The target was ribosomal protein S18-alanine N-acetyltransferase from Erysipelotrichia.

Target sequence: MSFKTHIRLMTIDDLDQVMEIENDSFVAPWQRQDFLYELNDNPVNVIFVLEVEVNGKNEIAGFIDFMVTFNSSTISQIAISERYRHHKLGTKLLNKMFEYLRNDYREIVETITLEVRTHNKSAIAFYEKNGFEGVLIKPHYYDNGDDALYMVRRLI

Starting minibinder: MEKWKQYEAVTRTEKRIENQADLLGFLIEEGELSDEKIIKRLEDIIELGEELIEKYEEFLEELKQ

Backbone model:
């Protein structure tokens, strides 16, 4: 059974649901004030939420948070609620990001980058399926001492 | 202005510089960039560096008052 999905810009009304997903998804989750800064005070940042409609009710199933800097864009976070994982919704969020960059930054943004923990094999496989390539390791990048894999995807 | 917002402004600018520097290094290693393109990317990084200095100066000035 497929869900009806809709991807749109995050608003402040989404914050409670986004915080729930954030806290469930990440070892060192962002705080509420981090999202408030990104929404209100960071003009280079974009957050899309993925809504699902189930039994006539809408809820947030995931989000993607990214920045644009000159000719590159960096994914800060992507997460899907545990309830909705394994339905390719992460790919839908990535494709929305790619489409947005192609339309709003046509021929300006050339490259997309991210960091991911080297031991997070499922995330790395997800990014590789979506055209990202691991290119270097940043040792002890995370506060707990974990290494990061720096991944790059060309958009042009 | 709240100290938290000034801290966020600084740390976001630092992250943007890091990402640009990492990407430049990768692209140089691949041999894809002309000198002209490398110069442009260095100028972009310098622009971010100037922005970062400005943000630190604003933060410092507020603390001194």
């Amino acid at each position: 059974m497929s869900f009806k999905t809709h991807i749109r810009l995050m608003t402040i009304d989404d914050l409670d649901q986004v915080m729930e997903i954030e806290n469930d998804s990440f070892v060192a989750p962002w705080q509420r004030q981090d999202f408030l800064y990104e929404l209100n005070d960071n003009p280079v940042n974009v957050i899309f939420v993925l809504e699902v409609e189930v039994n006539g009710k809408n809820e947030i199933a995931g989000f993607i948070d990214f920045m644009v800097t000159f000719n590159s864009s960096t994914i800060s976070q992507i997460a899907i609620s545990e309830r909705y994982r394994h339905h390719k919704l992460g790919t839908k969020l990535l494709n929305k990001m790619f489409e947005y960059l192609r339309n709003d930054y046509r021929e300006i943004v050339e490259t997309i980058t991210l960091e991911v923990r080297t031991h997070n094999k499922s995330a790395i496989a997800f990014y590789e399926k979506n055209g990202f390539e691991g290119v270097l390791i940043k040792p002890h990048y995370y506060d707990n001492g974990d290494d990061a894999l720096y991944m790059v995807r060309r958009l042009i | 202005m709240e100290k938290w917002k000034q801290y966020e402004a600084v740390t976001r600018t630092e992250k943007r510089i890091e990402n640009q520097a990492d990407l430049l290094g990768f692209l140089i290693e691949e041999g894809e960039l002309s000198d002209e393109k490398i110069i442009k990317r260095l100028e972009d990084i310098i622009e971010l560096g100037e922005e970062l200095i400005e943000k630190y100066e604003e933060f410092l000035e507020e603390l001194k008052q």

Every structure and outcome here came from computed predictions, and none from measurement.

We begin with K15D, which scored about level with the starting design and was not kept. The binder's Lys15, on its first helix, had formed a salt bridge with the target's Glu115 and a hydrogen bond with Tyr141, while sitting near the like-charged Lys138. Aspartate made no steady contact. Perhaps the lysine's attractions and repulsion had roughly cancelled.

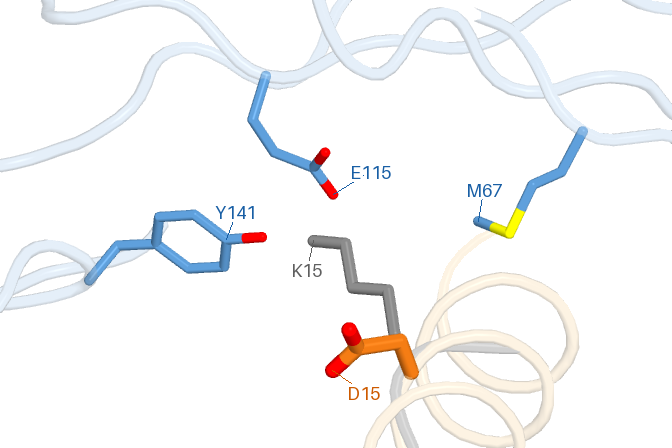
K15D, with the old side chain in gray, the new one in orange, and target residues Met67, Glu115 and Tyr141 in blue. In every panel, a dashed line is a polar contact in that particular model; the discussion ignores those that don't recur across predictions.

Round two, R41S+D44Y, brought a large predicted loss. On the binder's second helix, Arg41 had hydrogen-bonded to the target's Asn71 and paired with its Glu110, while Asp44 had rested against target Phe70. Afterwards the binder could not be placed reliably, and neither swap could be blamed alone.

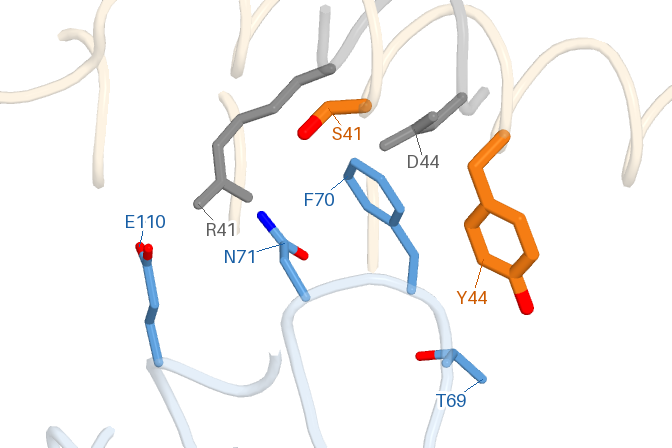
R41S+D44Y beside target residues Thr69, Phe70, Asn71 and Glu110.

Next came K5S+E47A, which scored below the running best. Binder Lys5 had made a salt bridge with target Asp41, and binder Glu47 had leaned on target Phe70. The shorter replacements only grazed those partners, so lost reach at either site may have been the cost.

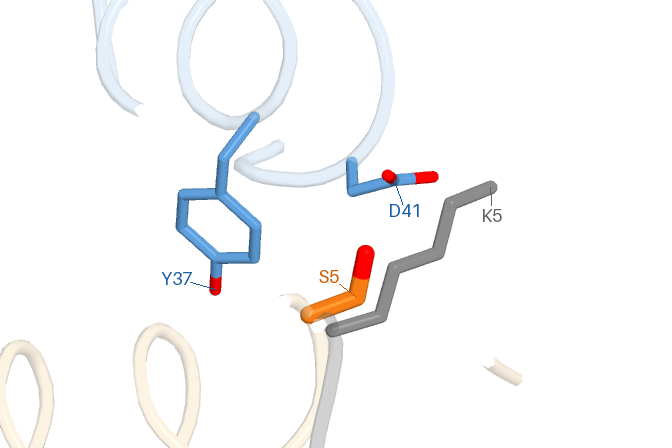
K5S with the target's Tyr37 and Asp41.

In round four, R12K+E30Q left the prediction essentially unchanged and was set aside. Lysine kept binder Arg12's salt bridge to the target's Glu38 and also lay against its Tyr37, suggesting that either positive side chain could serve. Binder position 30 had no steady contact before or after.

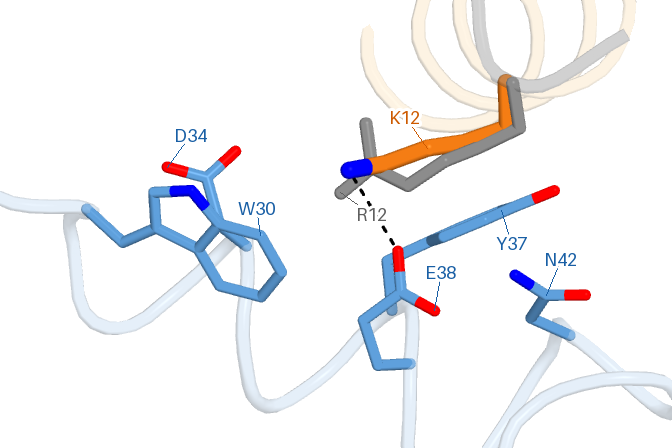
R12K among target residues Trp30, Asp34, Tyr37, Glu38 and Asn42.

W4F, in round five, scored on a par with the running best, which stayed in place. The binder's Trp4 had packed against the target's Gln33, and phenylalanine touched both Gln33 and Asp34. A smaller aromatic ring seemed sufficient there.

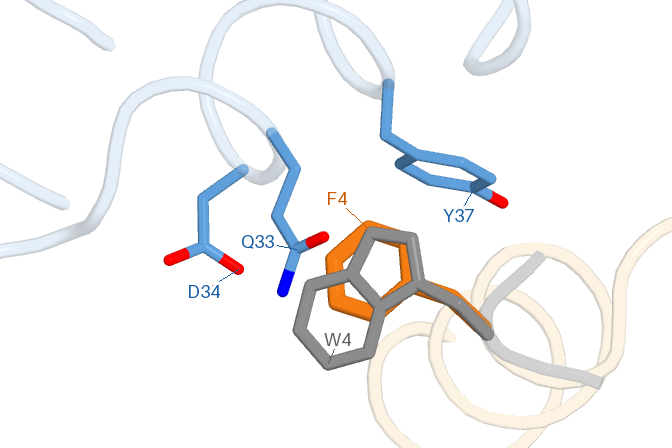
W4F near the target's Gln33, Asp34 and Tyr37.

Round six tried R16P, which was expected to reduce affinity sharply. In the middle of the binder's first helix, Arg16 had stretched across the target's Val44, Met67 and Thr69, hydrogen-bonding to that threonine. With proline, no dependable binding arrangement emerged. Proline cannot supply those long-reaching contacts, and it probably disturbed the helix too.

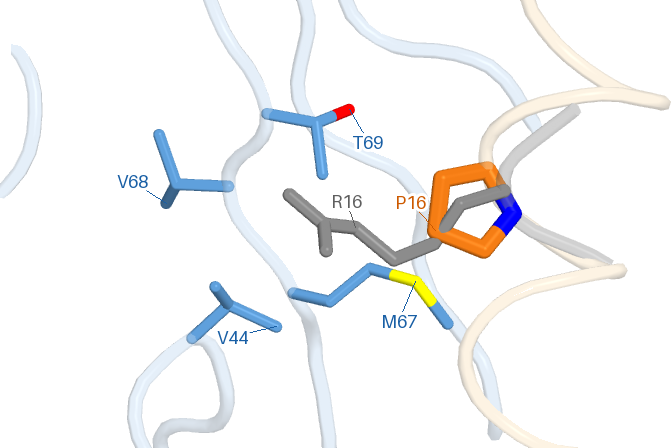
R16P with target residues Val44, Met67, Val68 and Thr69.

With A9L+R12N+D22E, round seven scored far below the running best. The binder's Ala9 had brushed target Tyr37, its Arg12 had paired with target Glu38, and its Asp22 had paired with target Lys138 while resting on Tyr150. The new complex was too uncertain to read. Added bulk, a lost charge or a longer acid could each have contributed.

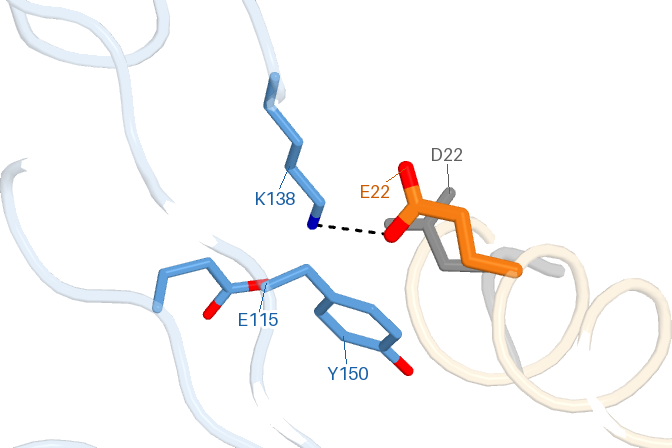
D22E beside the target's Glu115, Lys138 and Tyr150.

Round eight combined K15L+R16K, and the predicted loss was large. The swaps removed the charge that binder Lys15 had offered target Glu115 and shortened the side chain lying over target Val44, Met67 and Thr69. The binder's placement became uncertain. Since position 15 had tolerated aspartate, suspicion fell on losing Arg16, although this pair could not establish that.

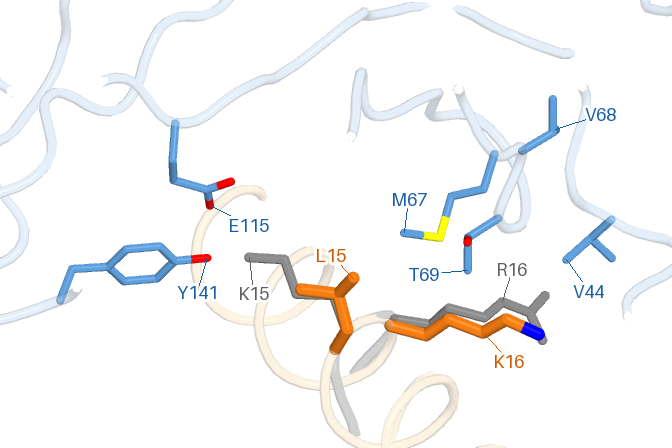
K15L+R16K with target residues including Val44, Met67, Thr69, Glu115 and Tyr141.

In round nine, E8L scored above the starting design and became the running best. The binder's Glu8 had packed against the target's Tyr37 while holding a negative charge near its Asp34. Leucine packed against both, plausibly relieving repulsion while giving the aromatic ring a nonpolar neighbour. Elsewhere, binder Arg12 reached target Trp30, and binder Glu18 gained a hydrogen bond to target Tyr141.

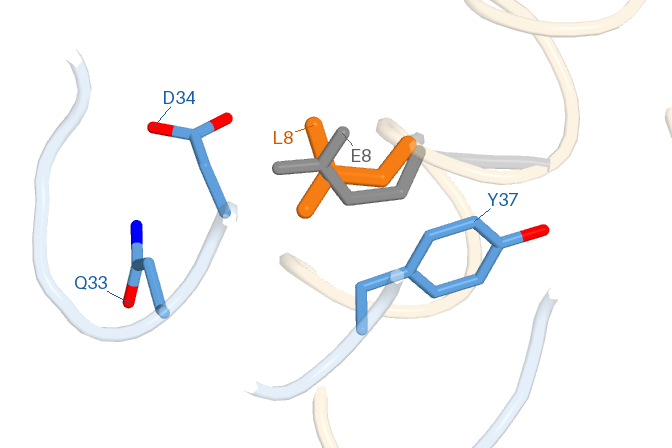
E8L next to target residues Gln33, Asp34 and Tyr37.

Round ten added E18F to that design, for a predicted loss. The binder's Glu18 had a salt bridge to the target's Lys138 and a hydrogen bond to its Tyr141, whereas phenylalanine found no steady partner. Those polar contacts apparently outweighed the drawback of an acid near target Glu115.

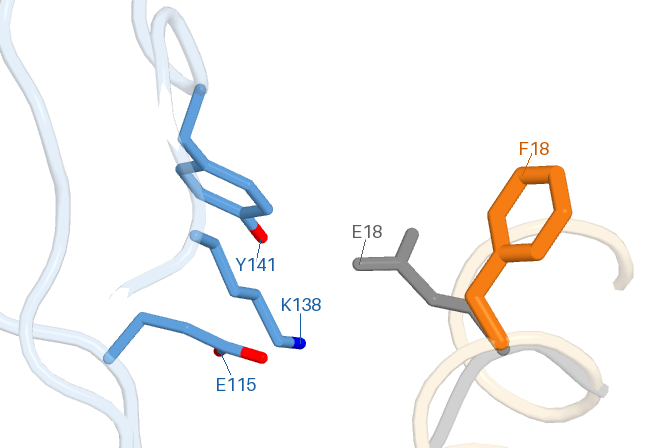
E18F with the target's Glu115, Lys138 and Tyr141.

R41G followed in round eleven, scored about the same as the running best, and was not carried forward. Glycine gave up binder Arg41's links to target Asn71 and Glu110, so those looked dispensable. That pointed toward D44Y as the trouble in round two, though the tyrosine was never tested alone.

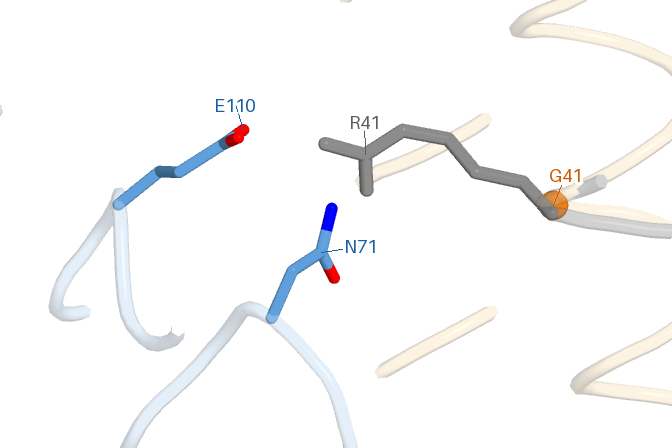
R41G beside target residues Asn71 and Glu110.

Round twelve, K15Y+D44N, was expected to enhance affinity, and both swaps were kept. The binder's Tyr15 packed against the target's Met67, Thr74 and Glu115, replacing the lysine's salt bridge to Glu115 with a hydrogen bond. Binder Asn44 stayed against target Phe70, as aspartate had, and binder Asn19 gained hydrogen bonds to target Thr113 and Tyr150, although binder Glu18 lost its salt bridge. The ring may have filled the site better while removing a positive charge near target Lys138, but the two swaps were not separated.

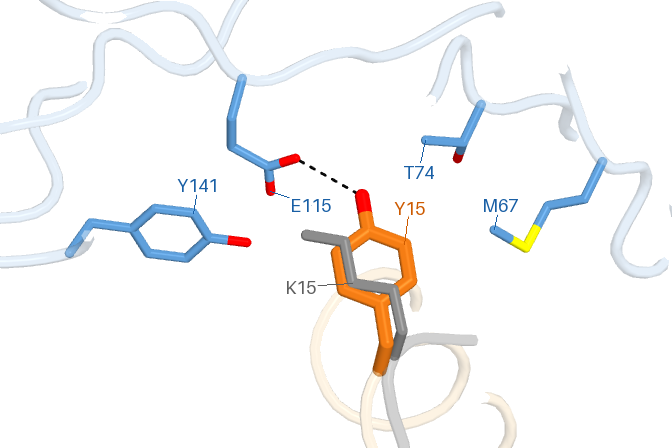
K15Y among target residues Met67, Thr74, Glu115 and Tyr141.

Q6A+N19D+F59Y gave a predicted gain in round thirteen and became the running best. Binder positions 6 and 59 had no steady target contact in either form. Its Asp19 preserved the asparagine's hydrogen bonds to target Thr74, Thr113 and Tyr150 and added packing against Tyr150, while binder Glu18 recovered its bridge to target Lys138. A carboxylate accepts hydrogen bonds from hydroxyls well, which may have offset its closeness to target Glu115. Still, the credit belonged to the three swaps together.

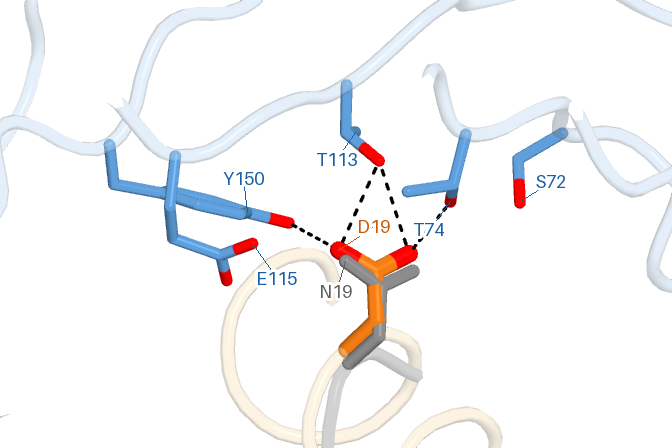
N19D with the target's Ser72, Thr74, Thr113, Glu115 and Tyr150.

Round fourteen introduced L8P+A9P and scored far below the running best. Both binder residues had rested on target Tyr37. Pro9 still did, but Pro8 lost contact, and the binder's Trp4 and Lys5 lost their packing too. Proline lacks the backbone hydrogen that helical bonding requires, so two in a row probably distorted this end of the helix.

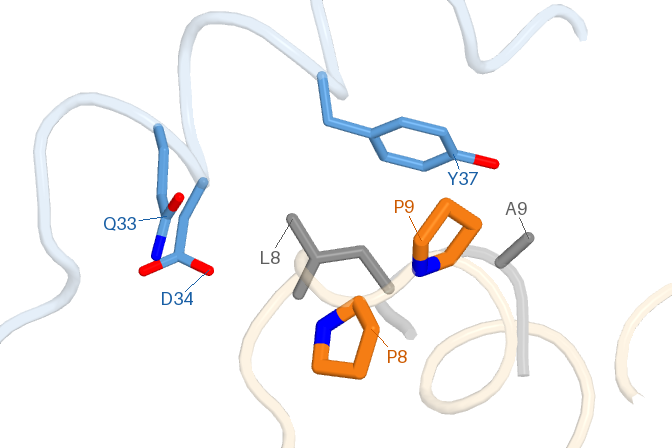
L8P+A9P near target residues Gln33, Asp34 and Tyr37.

In round fifteen, L27I was expected to reduce affinity. Binder Leu27 had only skimmed target Arg154, and isoleucine made no steady contact, while some contacts appeared elsewhere. The contacts did not explain this result.

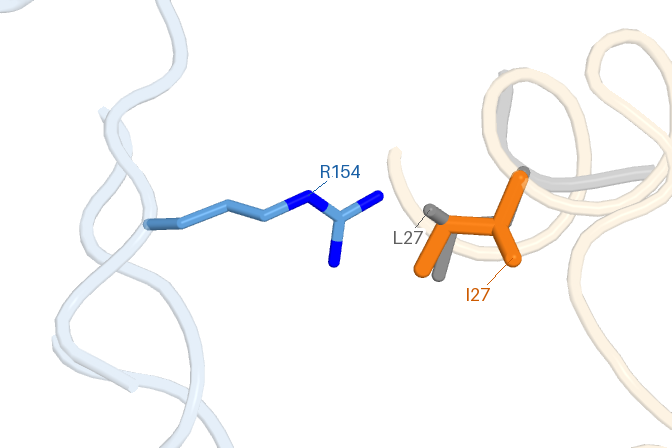
L27I beside the target's Arg154.

Round sixteen paired L8P+D19S, producing a large predicted loss. Binder Pro8 retained the leucine's contact with target Tyr37, but Ser19 scarcely reached target Thr74 and Tyr150, and the aspartate's hydrogen bonds were gone. Helix strain, the missing polar network, or both could have been responsible.

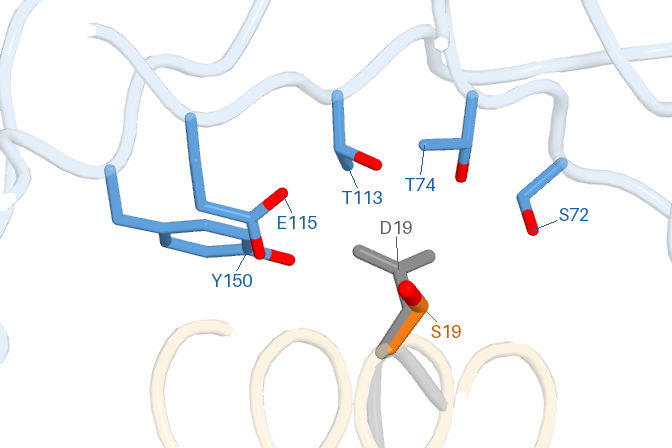
D19S with target residues Ser72, Thr74, Thr113, Glu115 and Tyr150.

L8I, in round seventeen, scored level with the running best and was not adopted. Where the binder's leucine had touched target Tyr37, isoleucine also reached Gln33 and Asp34, though binder Trp4 lost its own contact with that tyrosine. Either aliphatic side chain seemed to suit the site.

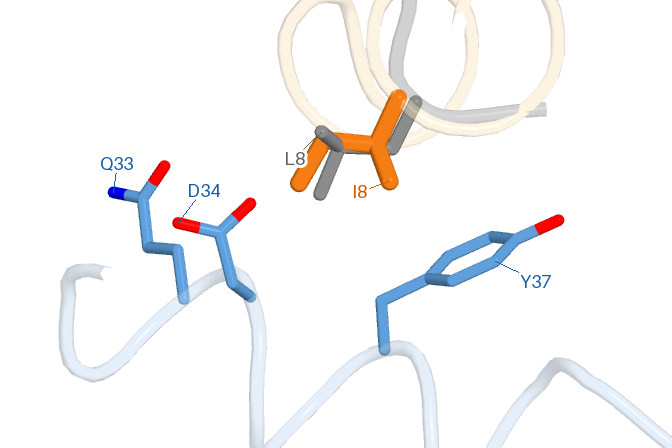
L8I next to the target's Gln33, Asp34 and Tyr37.

The overall best was therefore the design from round thirteen, carrying Q6A+E8L+K15Y+N19D+D44N+F59Y. It scored far above the start, and its interface was predicted with confidence.

Final sequence: MEKWKAYLAVTRTEYRIEDQADLLGFLIEEGELSDEKIIKRLENIIELGEELIEKYEEYLEELKQ

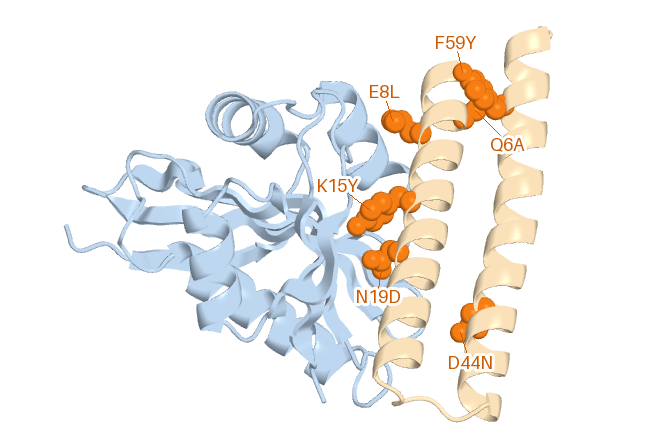
The whole final complex, with the target in pale blue, the binder in pale orange, and side chains that differ from the start as orange spheres.

So what did the predictions favor against this target? The binder's first helix carried most of the interface. Near its start, they favored an aliphatic residue over glutamate at position 8, against target Tyr37 and near the acidic Asp34. They accepted either tryptophan or phenylalanine at binder position 4, and either arginine or lysine at 12, facing target Glu38. Further along, the best design had Tyr15 and Arg16 over target Met67, Glu18 paired with target Lys138, and Asp19 among the hydroxyls of target Thr74, Thr113 and Tyr150, although Tyr15 and Asp19 each arrived with other swaps. The binder's Leu23 and Phe26, on the patch around target Val152, and its Leu48, against target Phe70, supplied nonpolar packing that was never varied.

The predictions argued against proline in the binder's first helix, phenylalanine at 18 and isoleucine at 27. With less certainty, because the swaps came in combinations, they also disfavored lysine at 16, serine at 19, tyrosine at 44, and shortening Lys5 and Glu47 together.